Designing a minibinder against an H-NS histone family protein from Azohydromonas

Target sequence: MSPEESGWIRPEPKPTRESLQARINELREELAGLERQLEEMEADTRLEALVRIRNLMRAFELTPADLGLVAPPRRRGRPPKVRS

Starting binder sequence: SDDDAREARRQRRALRRDLRRRLRRLERNHKINQKELQQYFEGKKARKAALGEEVTPEEVAKHEAMAQQLVEIYEQRKKDKRREFQRAYDAVPQ

This is the structural model for those sequences.
Amino acid sequence: MSPEESGWIRPEPKPTRESLQARINELREELAGLERQLEEMEADTRLEALVRIRNLMRAFELTPADLGLVAPPRRRGRPPKVRS
Amino acid sequence: SDDDAREARRQRRALRRDLRRRLRRLERNHKINQKELQQYFEGKKARKAALGEEVTPEEVAKHEAMAQQLVEIYEQRKKDKRREFQRAYDAVPQ
């Protein structure tokens, strides 16, 4: 006698201990893969940002001092050269 | 006077030399930027290849957009330097 002949909808079978453990292992592998992907994206994003910053600084001839990243000198340096 | 004319000629020559130097520096910096950006992209391809992956079309398009932005900045910076030169050149007394 088949389930279709009984005329009622059979509930999904309860998982076994072994099938749950297999599913947990699959999810753990998926999570580890996603974590690696996220780490790669974050590392690549940082590398890209550094390249962009260097490109812009070079294109505009900026120094770290121009960006306020270096403390001003304690004493003024040599007076600016007067252009002729 | 003749002294004023000689001084004006000296100032104009100095301005031309300065513009040449500034434009050469912009070009050198632009070539370094292009090389650095290309090296970054080649590194990205190598890192993905080590994982058995290829760069996506979206990543290629982003690289091309970054390269185009550098060209646009370089061209605008040249225009700005030429404009600065022209103002200084026109300010030299005759």
């Amino acid at each position: 006698m088949s389930p279709e002949e009984s005329g009622w909808i059979r509930p999904e079978p309860k998982p076994t201990r072994e099938s749950l453990q297999a599913r947990i292992n699959e999810l753990r592998e998926e999570l580890a893969g996603l974590e690696r992907q996220l780490e790669e994206m974050e590392a690549d994003t940082r590398l890209e940002a550094l390249v962009r910053i260097r490109n812009l600084m070079r294109a505009f001839e900026l120094t770290p001092a121009d960006l306020g990243l270096v403390a001003p000198p304690r004493r003024r340096g040599r007076p600016p050269k007067v252009r002729s | 006077s003749d002294d004023d004319a000689r001084e004006a000629r000296r100032q104009r020559r100095a301005l031309r030399r300065d513009l040449r130097r500034r434009l050469r520096r912009l070009e050198r910096n632009h070539k370094i930027n292009q090389k650095e950006l290309q090296q970054y992209f080649e590194g990205k391809k190598a890192r993905k290849a080590a994982l058995g992956e290829e760069v996506t079309p979206e990543e290629v398009a982003k690289h091309e957009a970054m390269a185009q932005q550098l060209v646009e900045i370089y061209e605008q910076r040249k225009k700005d330097k030429r404009r600065e030169f022209q103002r200084a050149y026109d300010a030299v007394p005759q």

All structures and outcomes here are computed predictions, and none has been tested by experiment.

1. Q: What does p.Asn33Asp/p.Tyr40Gln, in the binder's first helix, do to the starting design? A: The variant is predicted to bind far worse. In the starting design, binder Asn33 hydrogen-bonds to target Asn55 and Arg58, while binder Tyr40 hydrogen-bonds to target Asp44 and lies against Leu47, Glu48 and Val51. Aspartate lacks asparagine's side-chain hydrogen-bond donor and glutamine lacks a ring, so either could be responsible, but the variant cannot be placed reliably on the target. The starting sequence remains the working design.

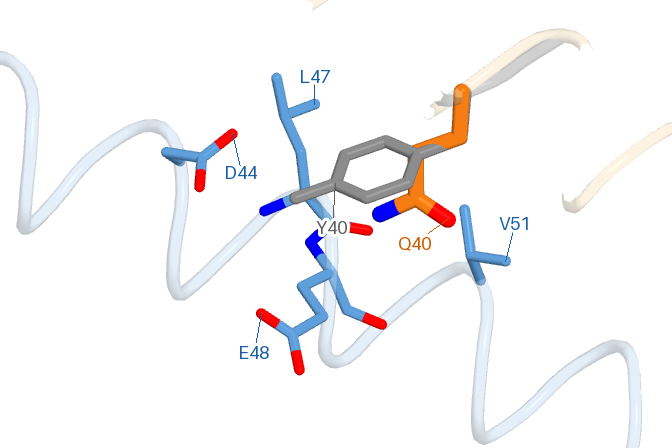
Binder p.Tyr40Gln, overlaid on the earlier design's pose, with the old side chain gray, the new one orange, and target Asp44, Leu47, Glu48 and Val51 blue. Here and below, any dashes link polar atoms that lie close in one sampled model; the text follows the consensus of the predictions, so the two can differ.

2. Q: How does p.Tyr40His/p.Arg47Lys, in the same helix, fare? A: It is predicted to be neutral and is not kept. Histidine loses the hydrogen bond to target Asp44 but still covers Leu47, Glu48 and Val51, suggesting that a smaller ring can supply the packing. Binder Lys47 keeps arginine's salt bridge to target Asp44 and adds one to Glu40, which may compensate.

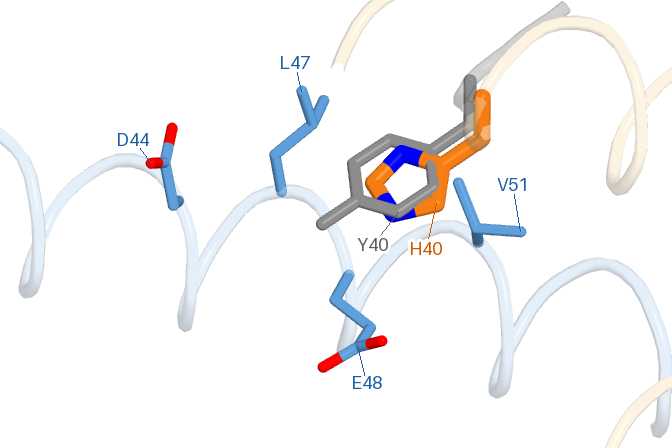
Binder p.Tyr40His beside target Asp44, Leu47, Glu48 and Val51.

3. Q: What follows from p.Arg47Tyr/p.Leu51His, near the end of the binder's first helix? A: Predicted binding is about the same, and the working design stands. Tyrosine trades arginine's salt bridge with target Asp44 for a hydrogen bond to Glu40. Histidine gives up leucine's packing against target Glu40 and finds no lasting partner. Neither original contact seems essential in this setting.

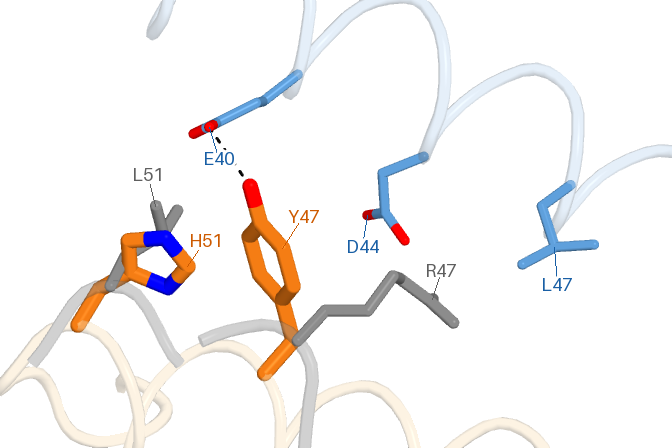
Binder p.Arg47Tyr/p.Leu51His with target Glu40, Asp44 and Leu47.

4. Q: What is the effect of p.Lys62Ser/p.Met66Phe, in the binder's second helix? A: This pair outperforms the working design in silico and is carried forward. Binder Lys62 forms a salt bridge with target Glu48 but sits close to the positive Arg52, whereas serine hydrogen-bonds to that arginine. Binder Met66 rests against target Arg52 alone, while phenylalanine also reaches Asn55 and Leu56. Less charge repulsion and broader packing are both plausible reasons, and this trial does not separate them.

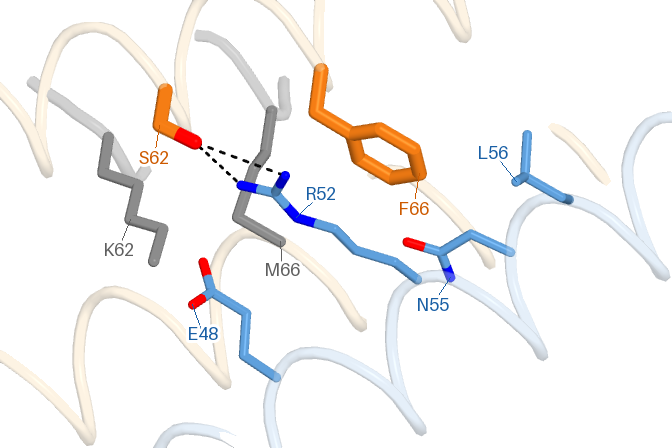
Binder p.Lys62Ser/p.Met66Phe with target Glu48, Arg52, Asn55 and Leu56.

5. Q: Further along the second helix, what does p.Leu70Gly/p.Lys81His do? A: It is predicted to be harmless, though it is not adopted. Binder Leu70 lies against target Asn55, and binder Lys81 pairs with target Glu61, while neither new residue keeps a steady contact. Those interactions therefore appear dispensable, even with glycine's tendency to loosen a helix.

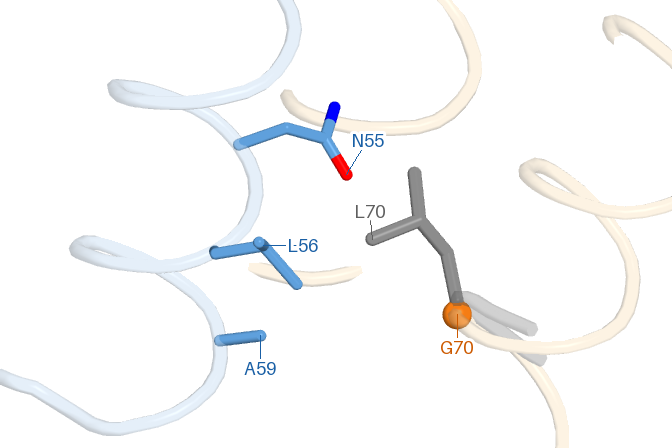
Binder p.Leu70Gly near target Asn55, Leu56 and Ala59.

6. Q: How does p.Glu36Asp/p.Glu64Arg, with one replacement in each binder helix, compare? A: The two designs perform about equally in silico, so the working design stays. Binder Glu36 forms salt bridges with target Arg54 and Arg58 and a hydrogen bond with Asn55. The shorter aspartate retains only the bridge to Arg54, so a negative charge here may matter more than full reach. Binder position 64 has no stable contact with the target before or after.

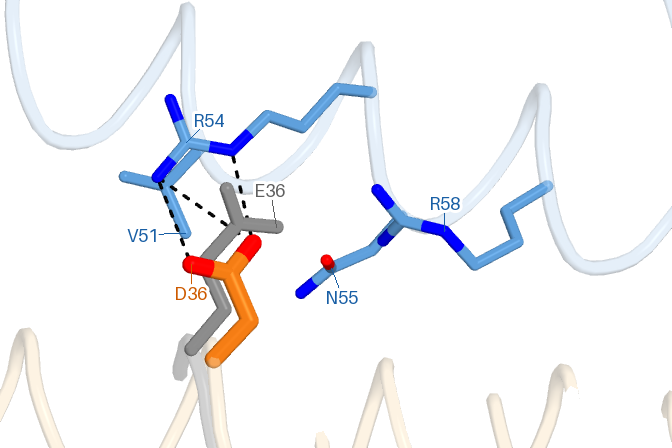
Binder p.Glu36Asp with target Val51, Arg54, Asn55 and Arg58.

7. Q: What happens with p.Leu37Arg/p.Gln69Pro, again one in each helix? A: Predicted binding hardly changes, and neither replacement is kept. Binder Leu37 only grazes target Val51 and Asn55, whereas arginine lies against Asn55 and hydrogen-bonds to it. Proline loses binder Gln69's faint touch on target Leu56. Since proline usually strains a helix, a gain and a cost may be cancelling.

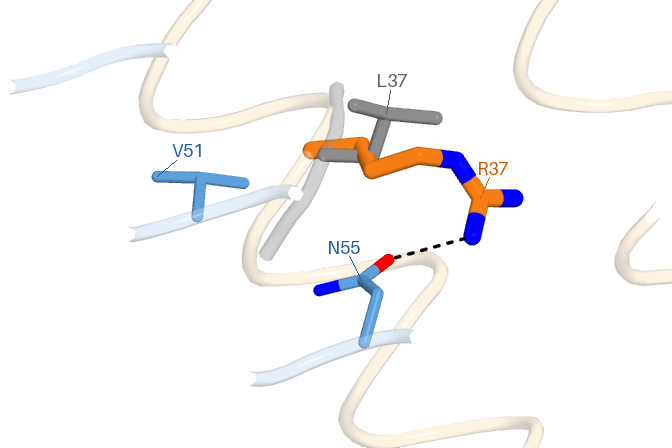
Binder p.Leu37Arg beside target Val51 and Asn55.

8. Q: What does p.Ser62Lys/p.Phe66Trp do in the second helix? A: The pair is predicted to be neutral, and the working design keeps Ser62 and Phe66. Lysine regains its salt bridge with target Glu48, along with its closeness to the like-charged Arg52. Tryptophan covers target Arg52 and Leu56, as phenylalanine does, and hydrogen-bonds to Asn55. Lysine is thus tolerated beside a large ring, hinting that an aromatic residue at binder position 66 counts for more than serine at 62.

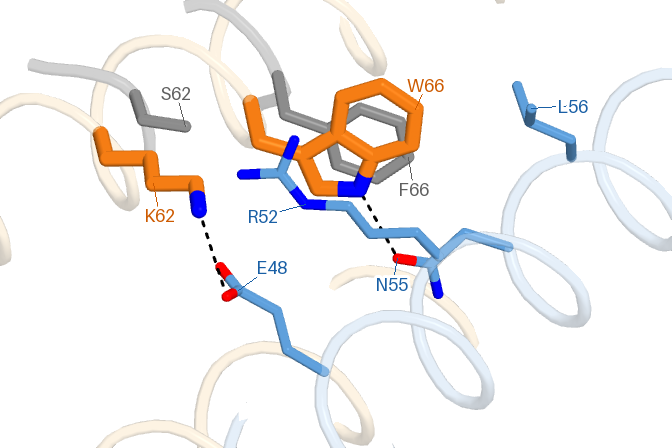
Binder p.Ser62Lys/p.Phe66Trp with target Glu48, Arg52, Asn55 and Leu56.

9. Q: What comes of p.Arg47Asn/p.Glu53Ser, in the binder's first helix and the loop after it? A: The variant is predicted to bind about as well and is set aside. Binder Arg47's salt bridge to target Asp44 and binder Glu53's hydrogen bond to target Gln37 both disappear, and the shorter side chains form nothing lasting instead. These polar contacts may contribute little because water competes for them.

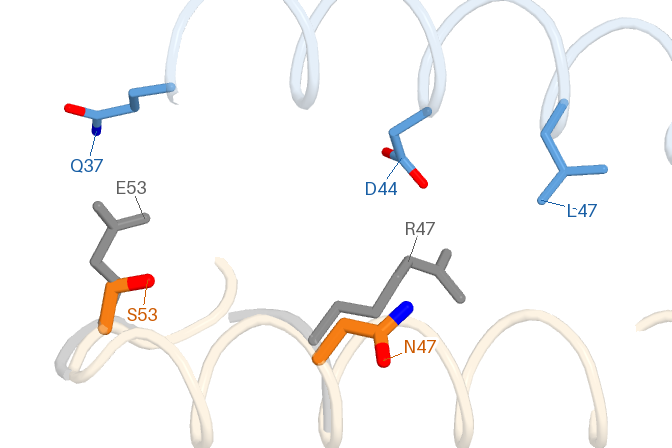
Binder p.Arg47Asn/p.Glu53Ser with target Gln37, Asp44 and Leu47.

10. Q: In the same region, how does p.Lys48Phe/p.Glu53Leu fare? A: Predicted binding is stronger, and this variant becomes the working design. Binder Lys48 has no steady partner, but phenylalanine settles against target Glu40, Met41 and Asp44. In the loop, leucine exchanges glutamate's hydrogen bond to target Gln37 for packing against Gln37 and Met41. Nearby, binder Arg47 gains a salt bridge to target Glu40, and binder Leu51 reaches target Arg36. The pair probably helps by forming a hydrophobic patch around the target's methionine, though neither replacement is tested alone.

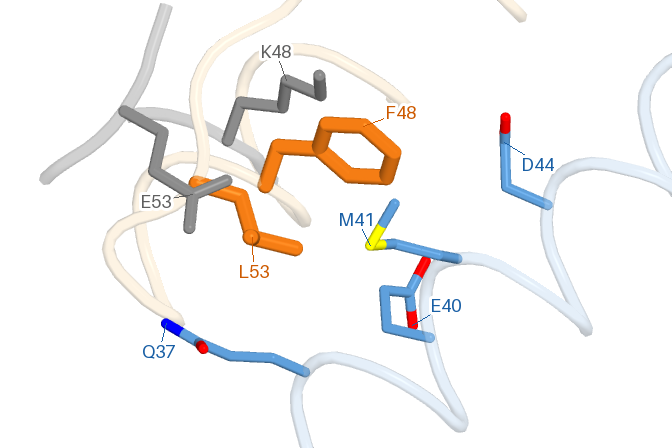
Binder p.Lys48Phe/p.Glu53Leu with target Gln37, Glu40, Met41 and Asp44.

11. Q: What is the effect of p.Asn33Glu/p.Tyr40Phe, in the first helix? A: It underperforms in silico and is dropped. Glutamate still lies against target Asn55 and Arg58 but loses asparagine's hydrogen bonds to them, contacting Ala59 and its backbone instead. Phenylalanine keeps the ring against target Leu47, Glu48 and Val51 but has no hydroxyl to bond with Asp44. Since trial 2 tolerates losing that bond, binder position 33 is the likelier cause, although this is not isolated.

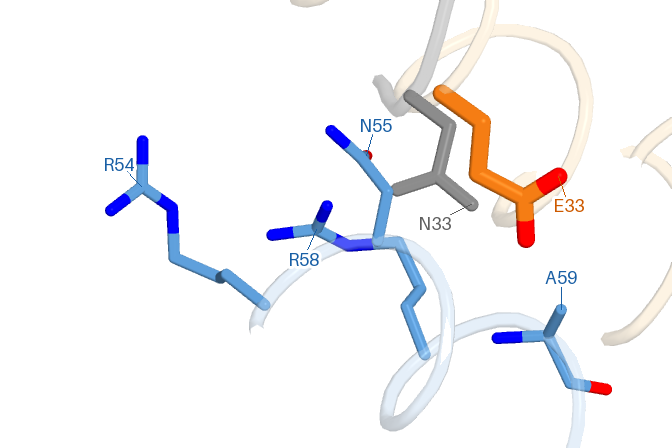
Binder p.Asn33Glu with target Arg54, Asn55, Arg58 and Ala59.

12. Q: How does p.Tyr40His/p.Leu51Lys, also in the first helix, compare? A: Predicted binding is much weaker, leaving the working design in place. Histidine again keeps most of tyrosine's packing and loses target Asp44. Binder Leu51 now lies against target Arg36, Gln37 and Glu40, whereas lysine engages only Glu40, gaining a salt bridge, and binder Arg47 and Phe48 lose their contact with that glutamate. Histidine is tolerated in trial 2, so lysine may be disrupting the hydrophobic patch, though histidine could also cost more in this changed setting.

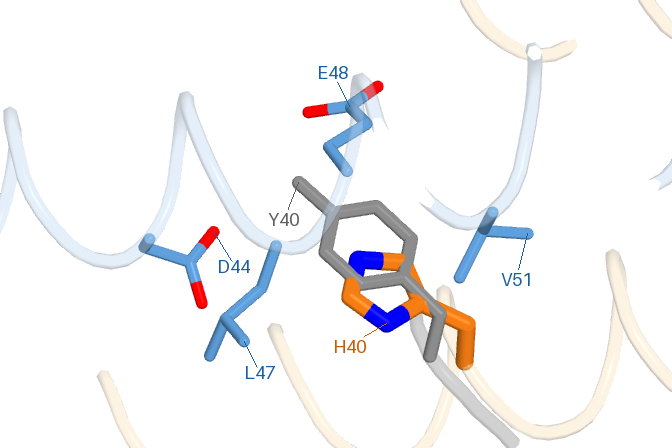
Binder p.Tyr40His with target Asp44, Leu47, Glu48 and Val51.

13. Q: What does p.Leu37Met/p.Ile73Leu, one replacement in each helix, do? A: It is predicted to be neutral and is not carried forward. Methionine rests against target Asn55, which binder Leu37 only brushes, while binder Asn33 and Glu36 each lose a hydrogen bond to that residue. Binder Leu73 covers target Ala59 and Phe60 just as isoleucine does, suggesting that either aliphatic shape suits this nonpolar spot.

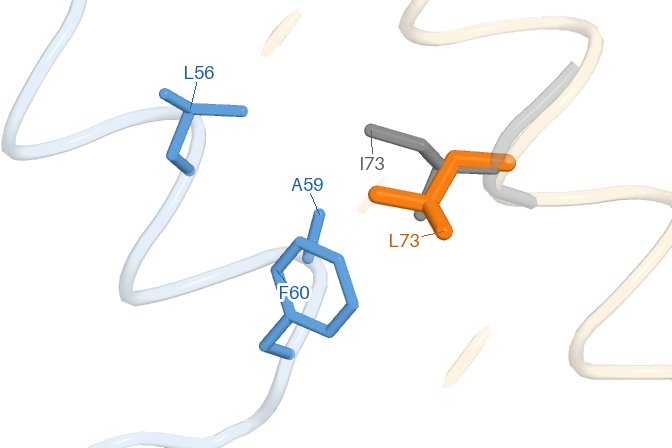
Binder p.Ile73Leu beside target Leu56, Ala59 and Phe60.

14. Q: What happens when p.Asn33Trp/p.Ser62Trp puts a tryptophan in each helix? A: The pair is predicted to be strongly deleterious and is discarded. In the working design, binder Asn33 hydrogen-bonds to target Asn55 and Arg58, and binder Ser62 to target Arg52. Bulky rings could crowd these sites and break the bonds, but with no dependable arrangement for the variant complex, this remains an inference.

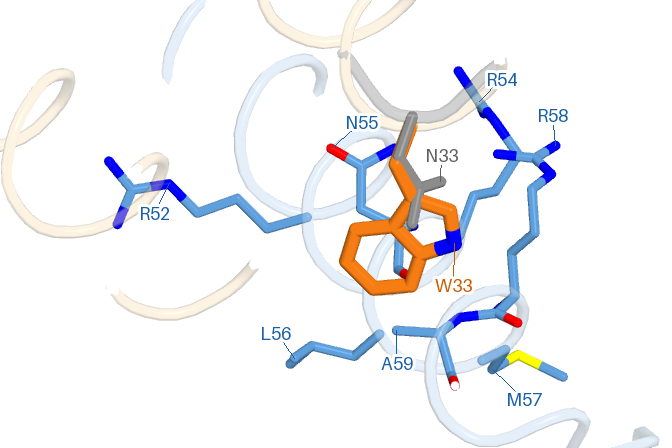
Binder p.Asn33Trp, overlaid on the earlier design's pose, with target Arg52 and Arg54 through Ala59.

15. Q: What follows from p.Glu36Leu/p.Lys44Ile, in the first helix? A: The variant underperforms by a wide margin in silico, so the working design stays. Binder Glu36 pairs with target Arg54 and Arg58, and binder Lys44 with target Asp44. Nonpolar side chains cannot form these salt bridges and may leave target charges poorly compensated. The variant's placement is too uncertain to show new contacts, and the loss cannot be assigned to either replacement.

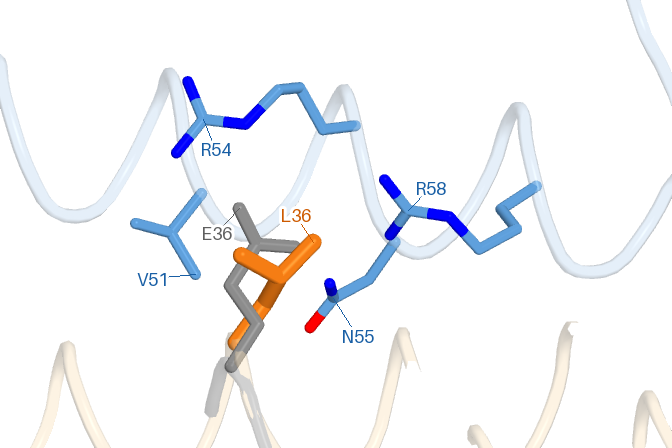
Binder p.Glu36Leu, overlaid on the earlier design's pose, with target Val51, Arg54, Asn55 and Arg58.

16. Q: How does p.Gly52Ala/p.Leu70Arg, in the binder's loop and second helix, fare? A: It is predicted to be very harmful and is not kept. Binder Gly52 only skims target Gln37, and binder Leu70 rests on target Asn55. No trustworthy complex emerges for the variant, so its contacts cannot explain the result. Trial 5 tolerates losing leucine, which points instead to arginine's bulk and charge near the target's own arginines, or to a loop that needs glycine's flexibility.

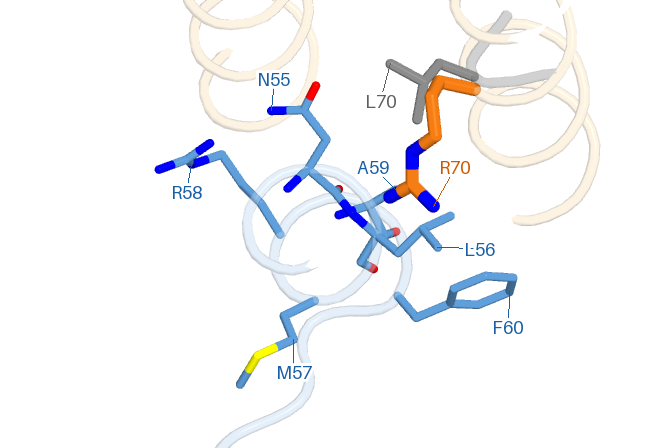
Binder p.Leu70Arg, overlaid on the earlier design's pose, with target Asn55 through Phe60.

The best design overall comes from trial 10. It carries p.Lys48Phe/p.Glu53Leu/p.Lys62Ser/p.Met66Phe and is predicted to bind far better than the starting design, with a confidently modelled interface.

Final binder sequence: SDDDAREARRQRRALRRDLRRRLRRLERNHKINQKELQQYFEGKKARFAALGLEVTPEEVASHEAFAQQLVEIYEQRKKDKRREFQRAYDAVPQ

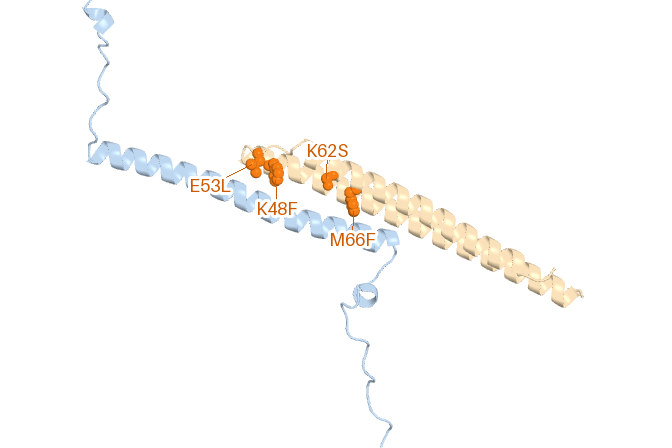
The whole final complex, with the target pale blue, the binder pale orange and side chains that differ from the start as orange spheres.

For this target, the predictions favor a polar anchor supported by broad packing. On the binder's first helix, they favor a small amide at position 33 to hydrogen-bond with target Asn55 and Arg58, an acid at 36 facing target Arg54 and Arg58, a ring such as tyrosine at 40 over target Leu47, Glu48 and Val51, and probably a positive charge at 44 beside target Asp44.

The predicted gains come from hydrophobic residues at binder positions 48 and 53 around target Met41, and from an aromatic residue at 66, introduced together with serine at 62, against target Arg52, Asn55 and Leu56. An aliphatic residue at binder position 73 suits target Ala59 and Phe60, while binder positions 37, 47, 64, 69 and 81 tolerate the replacements tried.

The predictions disfavor variants with acidic or bulky residues at binder position 33, nonpolar residues at both 36 and 44, lysine at 51 together with histidine at 40, or alanine at 52 together with arginine at 70. Because every trial changes two residues, each preference at a single position remains an inference.